Client: My target is acyl carrier protein from Thermotogales: MERAELFRQVSKILAEKLNIPIEDIDESSNIIDDLGADSLDVVDLVMILEDEYGIRIEDDELENISTVEDVINIIESKLKVQGD

The starting nanobody is: QVQLVESGGGLVQAGGSLRLSCAASGFTDPILHMAWFRRAPGKEREFVAAIVERNGFTYYADSVKGRFTISRDHAKNTVSLQMNSLRPEDTAVYYCAARVYDYSSGRPSEPYDYWGQGTRVTVSA

Backbone model:
Amino acid sequence: MERAELFRQVSKILAEKLNIPIEDIDESSNIIDDLGADSLDVVDLVMILEDEYGIRIEDDELENISTVEDVINIIESKLKVQGD
Amino acid sequence: QVQLVESGGGLVQAGGSLRLSCAASGFTDPILHMAWFRRAPGKEREFVAAIVERNGFTYYADSVKGRFTISRDHAKNTVSLQMNSLRPEDTAVYYCAARVYDYSSGRPSEPYDYWGQGTRVTVSA
Repeated sequence: MERAELFRQVSKILAEKLNIPIEDIDESSNIIDDLGADSLDVVDLVMILEDEYGIRIEDDELENISTVEDVINIIESKLKVQGD
Repeated sequence: QVQLVESGGGLVQAGGSLRLSCAASGFTDPILHMAWFRRAPGKEREFVAAIVERNGFTYYADSVKGRFTISRDHAKNTVSLQMNSLRPEDTAVYYCAARVYDYSSGRPSEPYDYWGQGTRVTVSA
């Protein structure tokens, strides 16, 4: 799995959108509480990722996003297309 | 009409290599992902590898990581799967698949909408 590549790309989008140093971003960072995003920033992030990765993130999945890790996990889940 | 046509399957000894190819034609909706899946006898179809069209991101099942490489040739409109260090457990019918942007819904299709007929790979001990 290319988890490190996903983290780098998500971190880059967040750093640019929120105008913060990319060094301040960890997988455990809370997007709102730690990085200073509002709910519209989270929606914007999701829309960018849907376009970049050709995936669809549903509203109930969006509601469960708190950390950078949550974003990465959703992308990986969507790329697998089938469960067990 | 939309077609995905796989080729390159065959019989190979364990430790050997094969390269599968899939030619895509007739698509009117933009392709977002191309992927390989496989189905072993008596088992369910499983994910092998995918490549994201827009940014080139590649993703592999854990069972094939480090041995298989997916690649895309935009000029020929093909996707390939280089399979190295083959094992008897890799024996399966391999299917090419595509996920497209569905203009009627305005969203990516889910799951993969288009499938080839498959190419058989047999890895002997």

Where does it sit?

Consultant: The site spans target residues E2, E5 and L6, the stretch from E50 to E58, and most of E76 to G83. Numbering is sequential along each chain, with no antibody scheme. Every structure and binding verdict here comes from computation rather than experiment. Each design is compared with the best so far, the reference.

Client: Binder F57 lies against target E2, E5, L6, Y53 and L79, and binder P108 against G54 and I55. Suppose F57H and P108W were present. Would this be a poorer binder?

Consultant: Yes, it is predicted to be poorer, with no reliable pose. Histidine may be too polar or tryptophan too bulky, but the pair hides which.

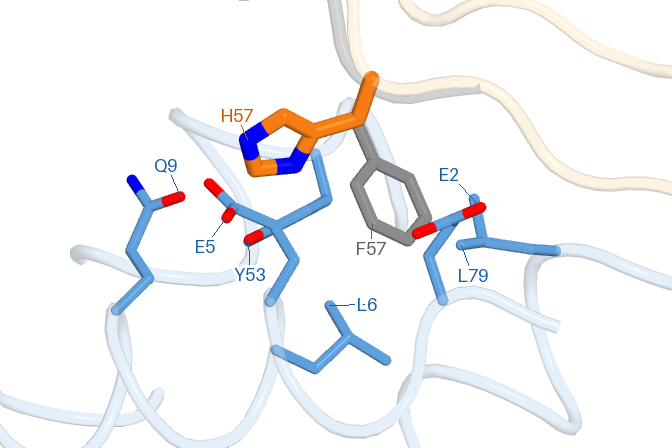
F57H overlaid on the reference pose near target L6, Y53 and L79, with the old side chain gray, the new orange and target residues blue. The close-ups each come from a single predicted structure, whose polar contacts are dashed; some don't hold up in repeat predictions, and the text doesn't count them.

Client: Binder Y59 rests on target L79 and K80, while P111 only grazes target V81. Y59L with P111Y: good idea or bad?

Consultant: Good idea; predicted affinity rises, and this becomes the reference. L59 keeps both contacts and adds target E2 and E76, Y111 covers target V81, Q82 and G83, and binder V52 reaches L79. Broader packing probably helps, though neither mutation can take sole credit.

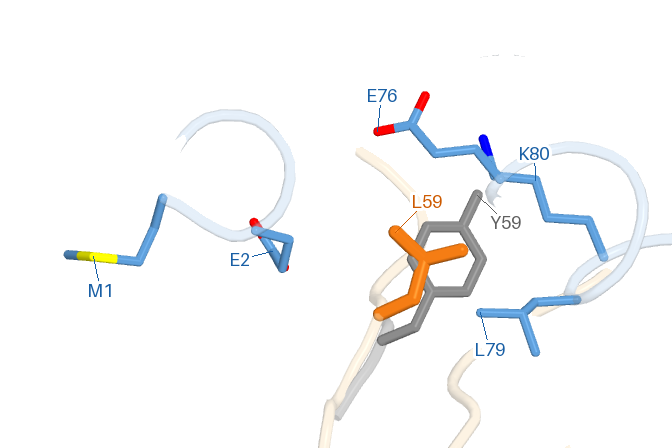
Y59L beside target E2, E76, L79 and K80.

Client: Given those contacts, say whether L59Y with Y111E raises binding.

Consultant: It doesn't; predicted binding falls sharply, and the pose is uncertain. The likely cost is the packing just gained.

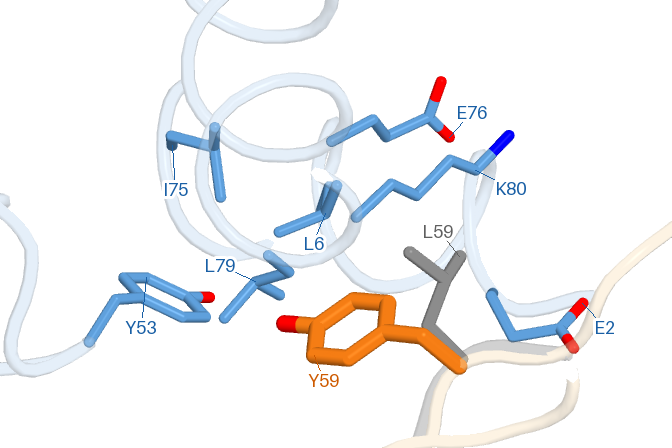
L59Y on the reference pose, near target E2, E76, L79 and K80.

Client: In what direction, if any, would Y111E alone move binding, replacing the ring on target V81 to G83?

Consultant: Downward, in the model. The nanobody sits differently, and E111 makes no lasting contact, suggesting that this loop prefers a ring to a charge. The drop is milder than with L59Y added, so leucine seems to help too.

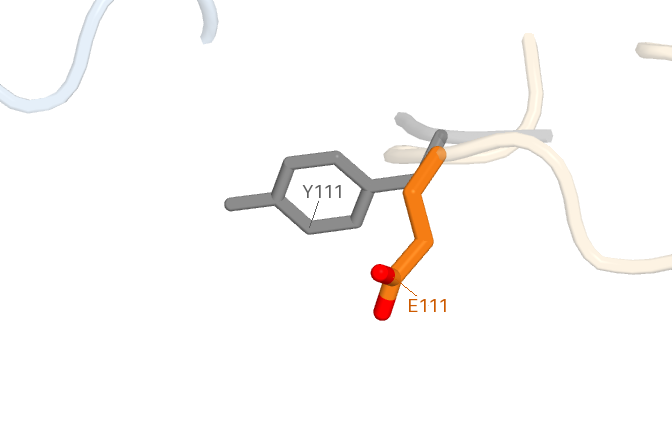
Y111E, with the old binder overlaid on the new pose and no target residue close enough to draw.

Client: In CDR2, N55 hydrogen-bonds to the backbone of target E52. Would N55S make a poorer binder?

Consultant: Yes, a much poorer one by prediction, with no dependable pose. Serine may be too short to make that bond.

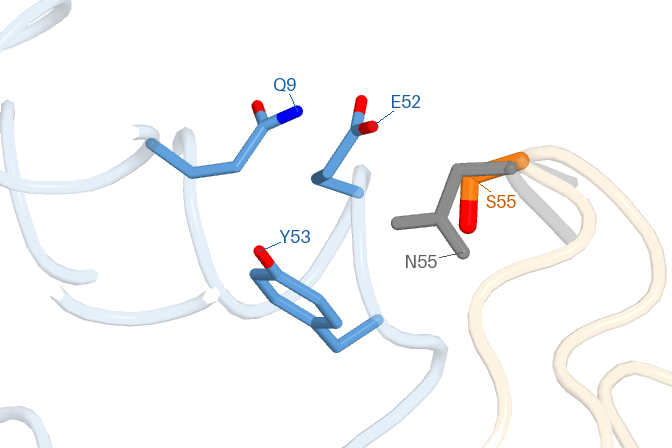
N55S beside target Q9, E52 and Y53.

Client: Binder T58 brushes target E2, and binder E110 sits near the like-charged E58. Is T58A with E110D a good idea?

Consultant: A bad one; computed binding drops steeply, and no clear pose emerges. Those marginal contacts don't explain it.

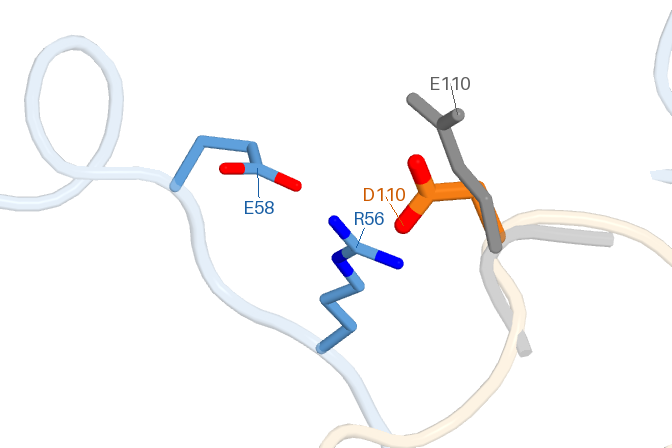
E110D on the reference pose, near target R56 and E58.

Client: In CDR3, S109 has no regular target partner, while Y111 covers V81 to G83. Say whether S109P with Y111D raises binding.

Consultant: It doesn't; expected binding is far lower, with the placement unresolved. Aspartate probably forfeits the ring's packing, as glutamate does, and proline may also distort the loop.

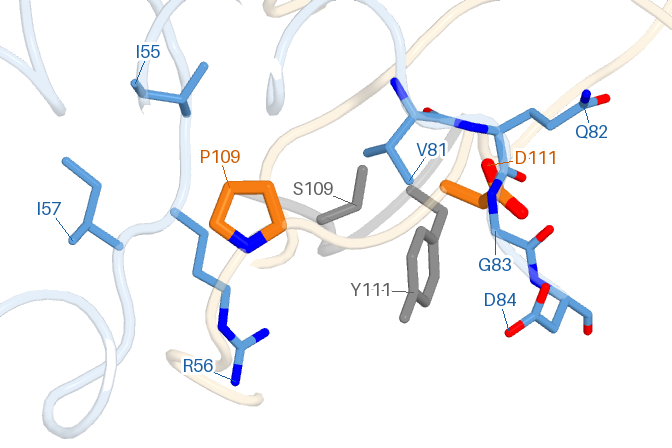
Y111D and S109P on the reference pose, near target I55 to I57 and V81 to D84.

Client: Binder L32 touches target G54. R107 forms a salt bridge with target E50 and leans on R56 despite their shared charge. Which way would L32I with R107L move binding?

Consultant: Far downward, the prediction says, leaving no trustworthy pose. Losing the salt bridge is a plausible cause, but isoleucine's different branching could also matter.

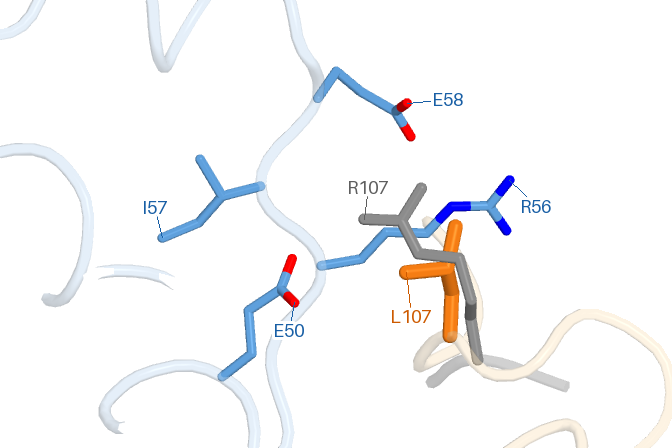
R107L on the reference pose, near target E50, R56 and E58.

Client: Suppose F57N replaced the binder ring lying on target L6, Y53 and L79. Would binding be poorer?

Consultant: Yes, far poorer in the model, with no settled pose. A small polar amide probably cannot cover that hydrophobic patch.

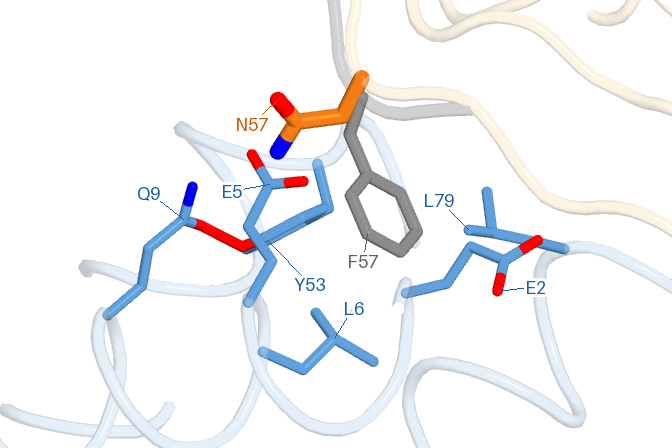
F57N on the reference pose, near target L6, Y53 and L79.

Client: Binder L59 contacts target E2, E76, L79 and K80, and R99 hydrogen-bonds to the backbone of target K78. L59N with R99E: good or bad?

Consultant: Bad; predicted binding plunges, and the pose is in doubt. Asparagine may weaken the packing, and glutamate cannot donate that bond, but their effects aren't separated.

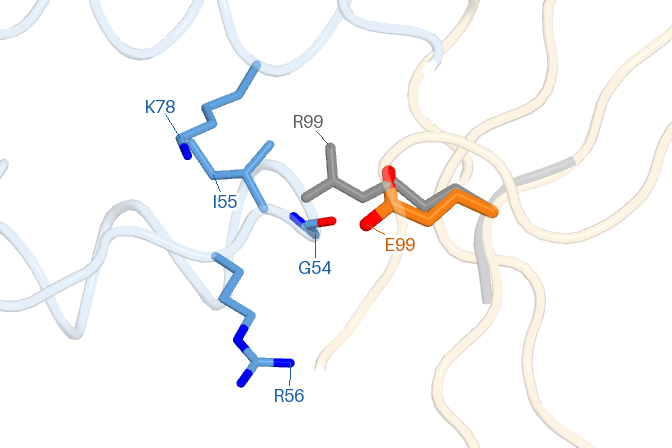
R99E on the reference pose, near target R56 and K78.

Client: Binder S109 makes no steady contact. Does S109V raise binding?

Consultant: It doesn't; it greatly lowers computed binding and leaves no convincing pose. Contacts offer no explanation, though a branched side chain might disturb the shape of CDR3.

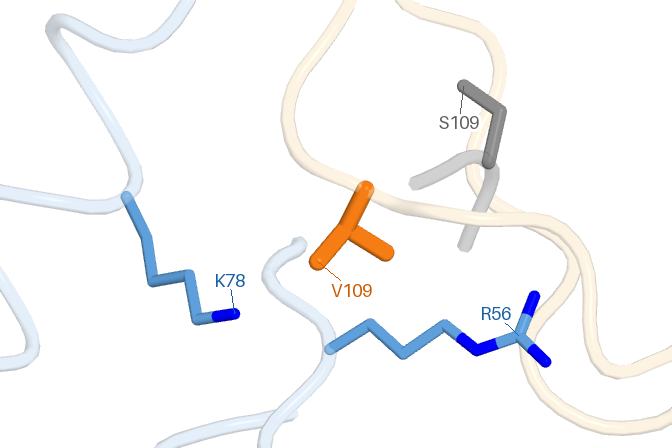
S109V on the reference pose, near target R56 and K78.

Client: Binder R54 forms salt bridges with target D51 and E52. Where would R54N move binding?

Consultant: Steeply downward by prediction, without a reliable pose. Short, neutral asparagine presumably cannot hold that acidic pair.

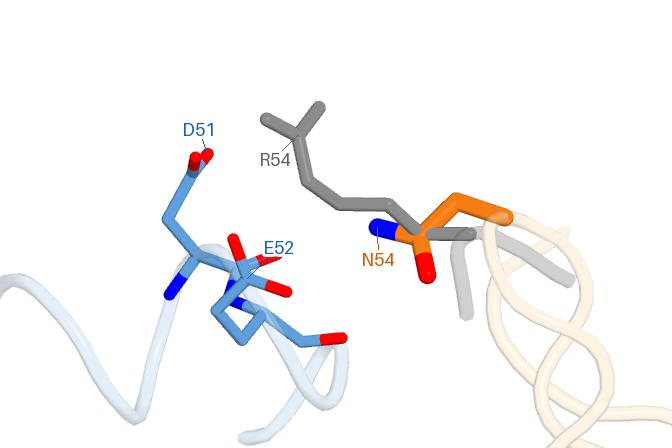
R54N on the reference pose, near target D51 and E52.

Client: Suppose R99M replaced the arginine bonded to the backbone of target K78. Would the binder be poorer?

Consultant: No, it is predicted to be better, and R99M joins the reference. Methionine only skims target K78 and V81, so new contacts hardly explain the gain. Perhaps a neutral side chain is easier to bury and avoids repulsion from target R56 and K78.

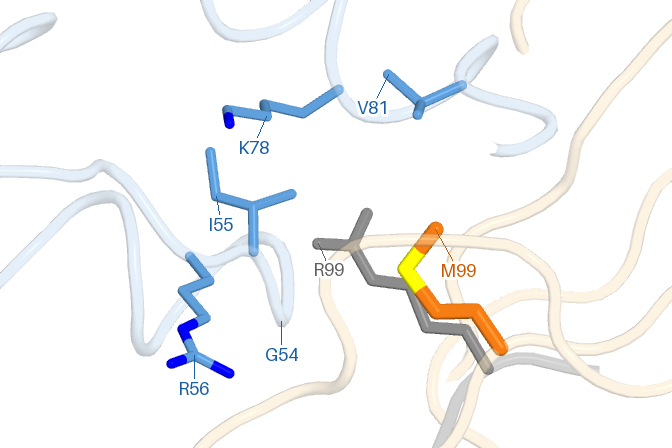
R99M beside target R56, K78 and V81.

Client: Binder R107 now pairs with both E50 and E58 of the target, and F57 still covers the patch around Y53. Is F57R with R107S a good idea?

Consultant: A bad one; modelled binding drops heavily, with no clear placement. It probably puts charge on a hydrophobic patch while removing charge from an acidic one, and either could hurt.

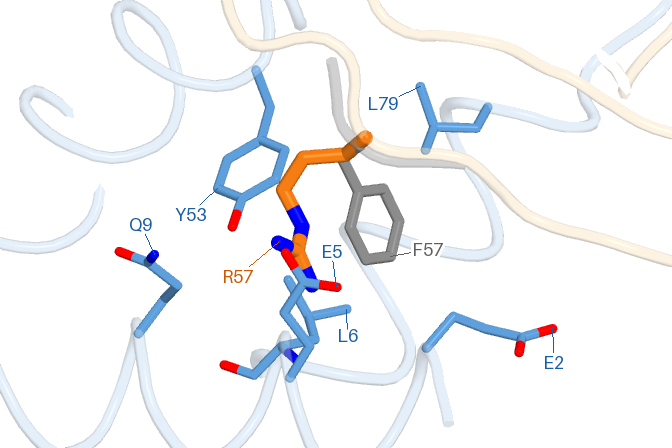
F57R on the reference pose, near target L6, Y53 and L79.

Client: Binder P108 nestles against target G54, I55 and R56, and its backbone hydrogen-bonds to R56. Say whether P108L raises binding.

Consultant: It doesn't; predicted binding is much weaker, and the pose is uncertain. Proline's compact, rigid ring may fit where larger residues cannot, consistent with the design containing P108W.

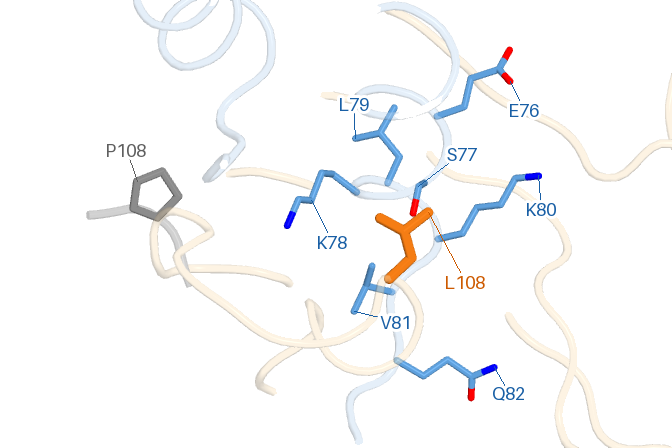
P108L on the reference pose, with target E76 to Q82.

Client: In CDR1, H33 hydrogen-bonds to the backbone of target Y53 and G54 and touches L79. In what direction would H33V move binding?

Consultant: Strongly upward in the model, making this the reference. V33 packs against G54 and L79. The histidine's bonds go, as do binder R107's bridge to E58 and P108's packing on R56. A small hydrophobic residue may fit well enough to outweigh those losses.

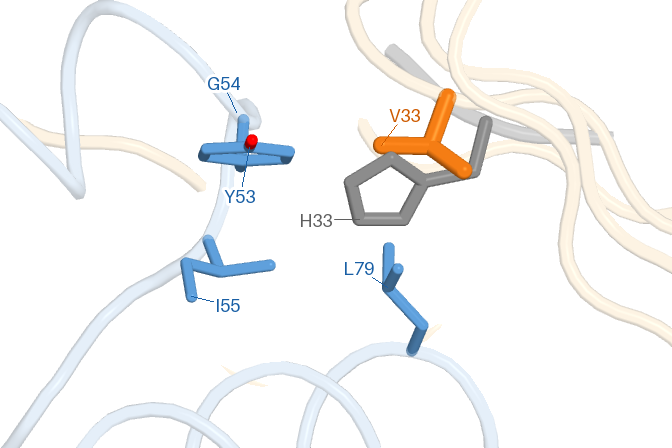
H33V beside target Y53, G54, I55 and L79.

Client: Which design ranks highest overall?

Consultant: The one carrying H33V, Y59L, R99M and P111Y. It has a confidently modelled interface and is predicted to bind far better than the start: QVQLVESGGGLVQAGGSLRLSCAASGFTDPILVMAWFRRAPGKEREFVAAIVERNGFTLYADSVKGRFTISRDHAKNTVSLQMNSLRPEDTAVYYCAAMVYDYSSGRPSEYYDYWGQGTRVTVSA

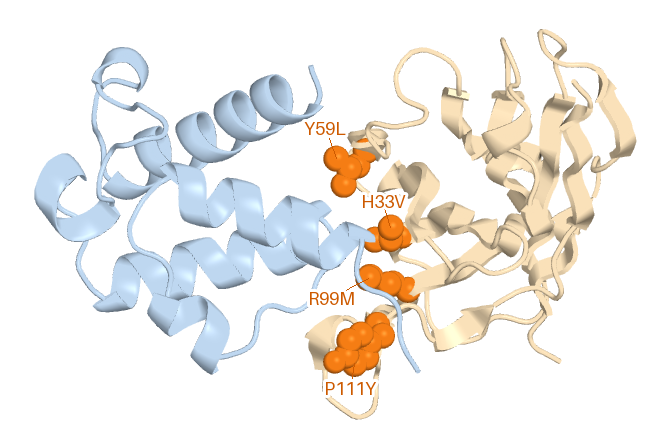
The final complex, with the target pale blue, the binder pale orange and side chains that differ from the start as orange spheres.

Client: So what does this target want from a binder?

Consultant: The predictions favor hydrophobic packing around target Y53, G54 and L79, supplied by binder V33, V52, F57 and L59. They also favor an aromatic Y111 along target V81 to G83, and neutral methionine at 99. Around that core, they favor keeping binder R54 against D51 and E52, N55 on the E52 backbone, and P108 and S109 in CDR3. R107 near target E50 looks useful too, though it only changes alongside other mutations.

They disfavor polar or charged residues at binder position 57, acids at 111, shorter side chains at 54 and 55, and extra bulk at 108 or 109. Hydrogen bonds need judging individually: the predictions favor keeping the one at 55, but prefer nonpolar side chains at 33 and 99.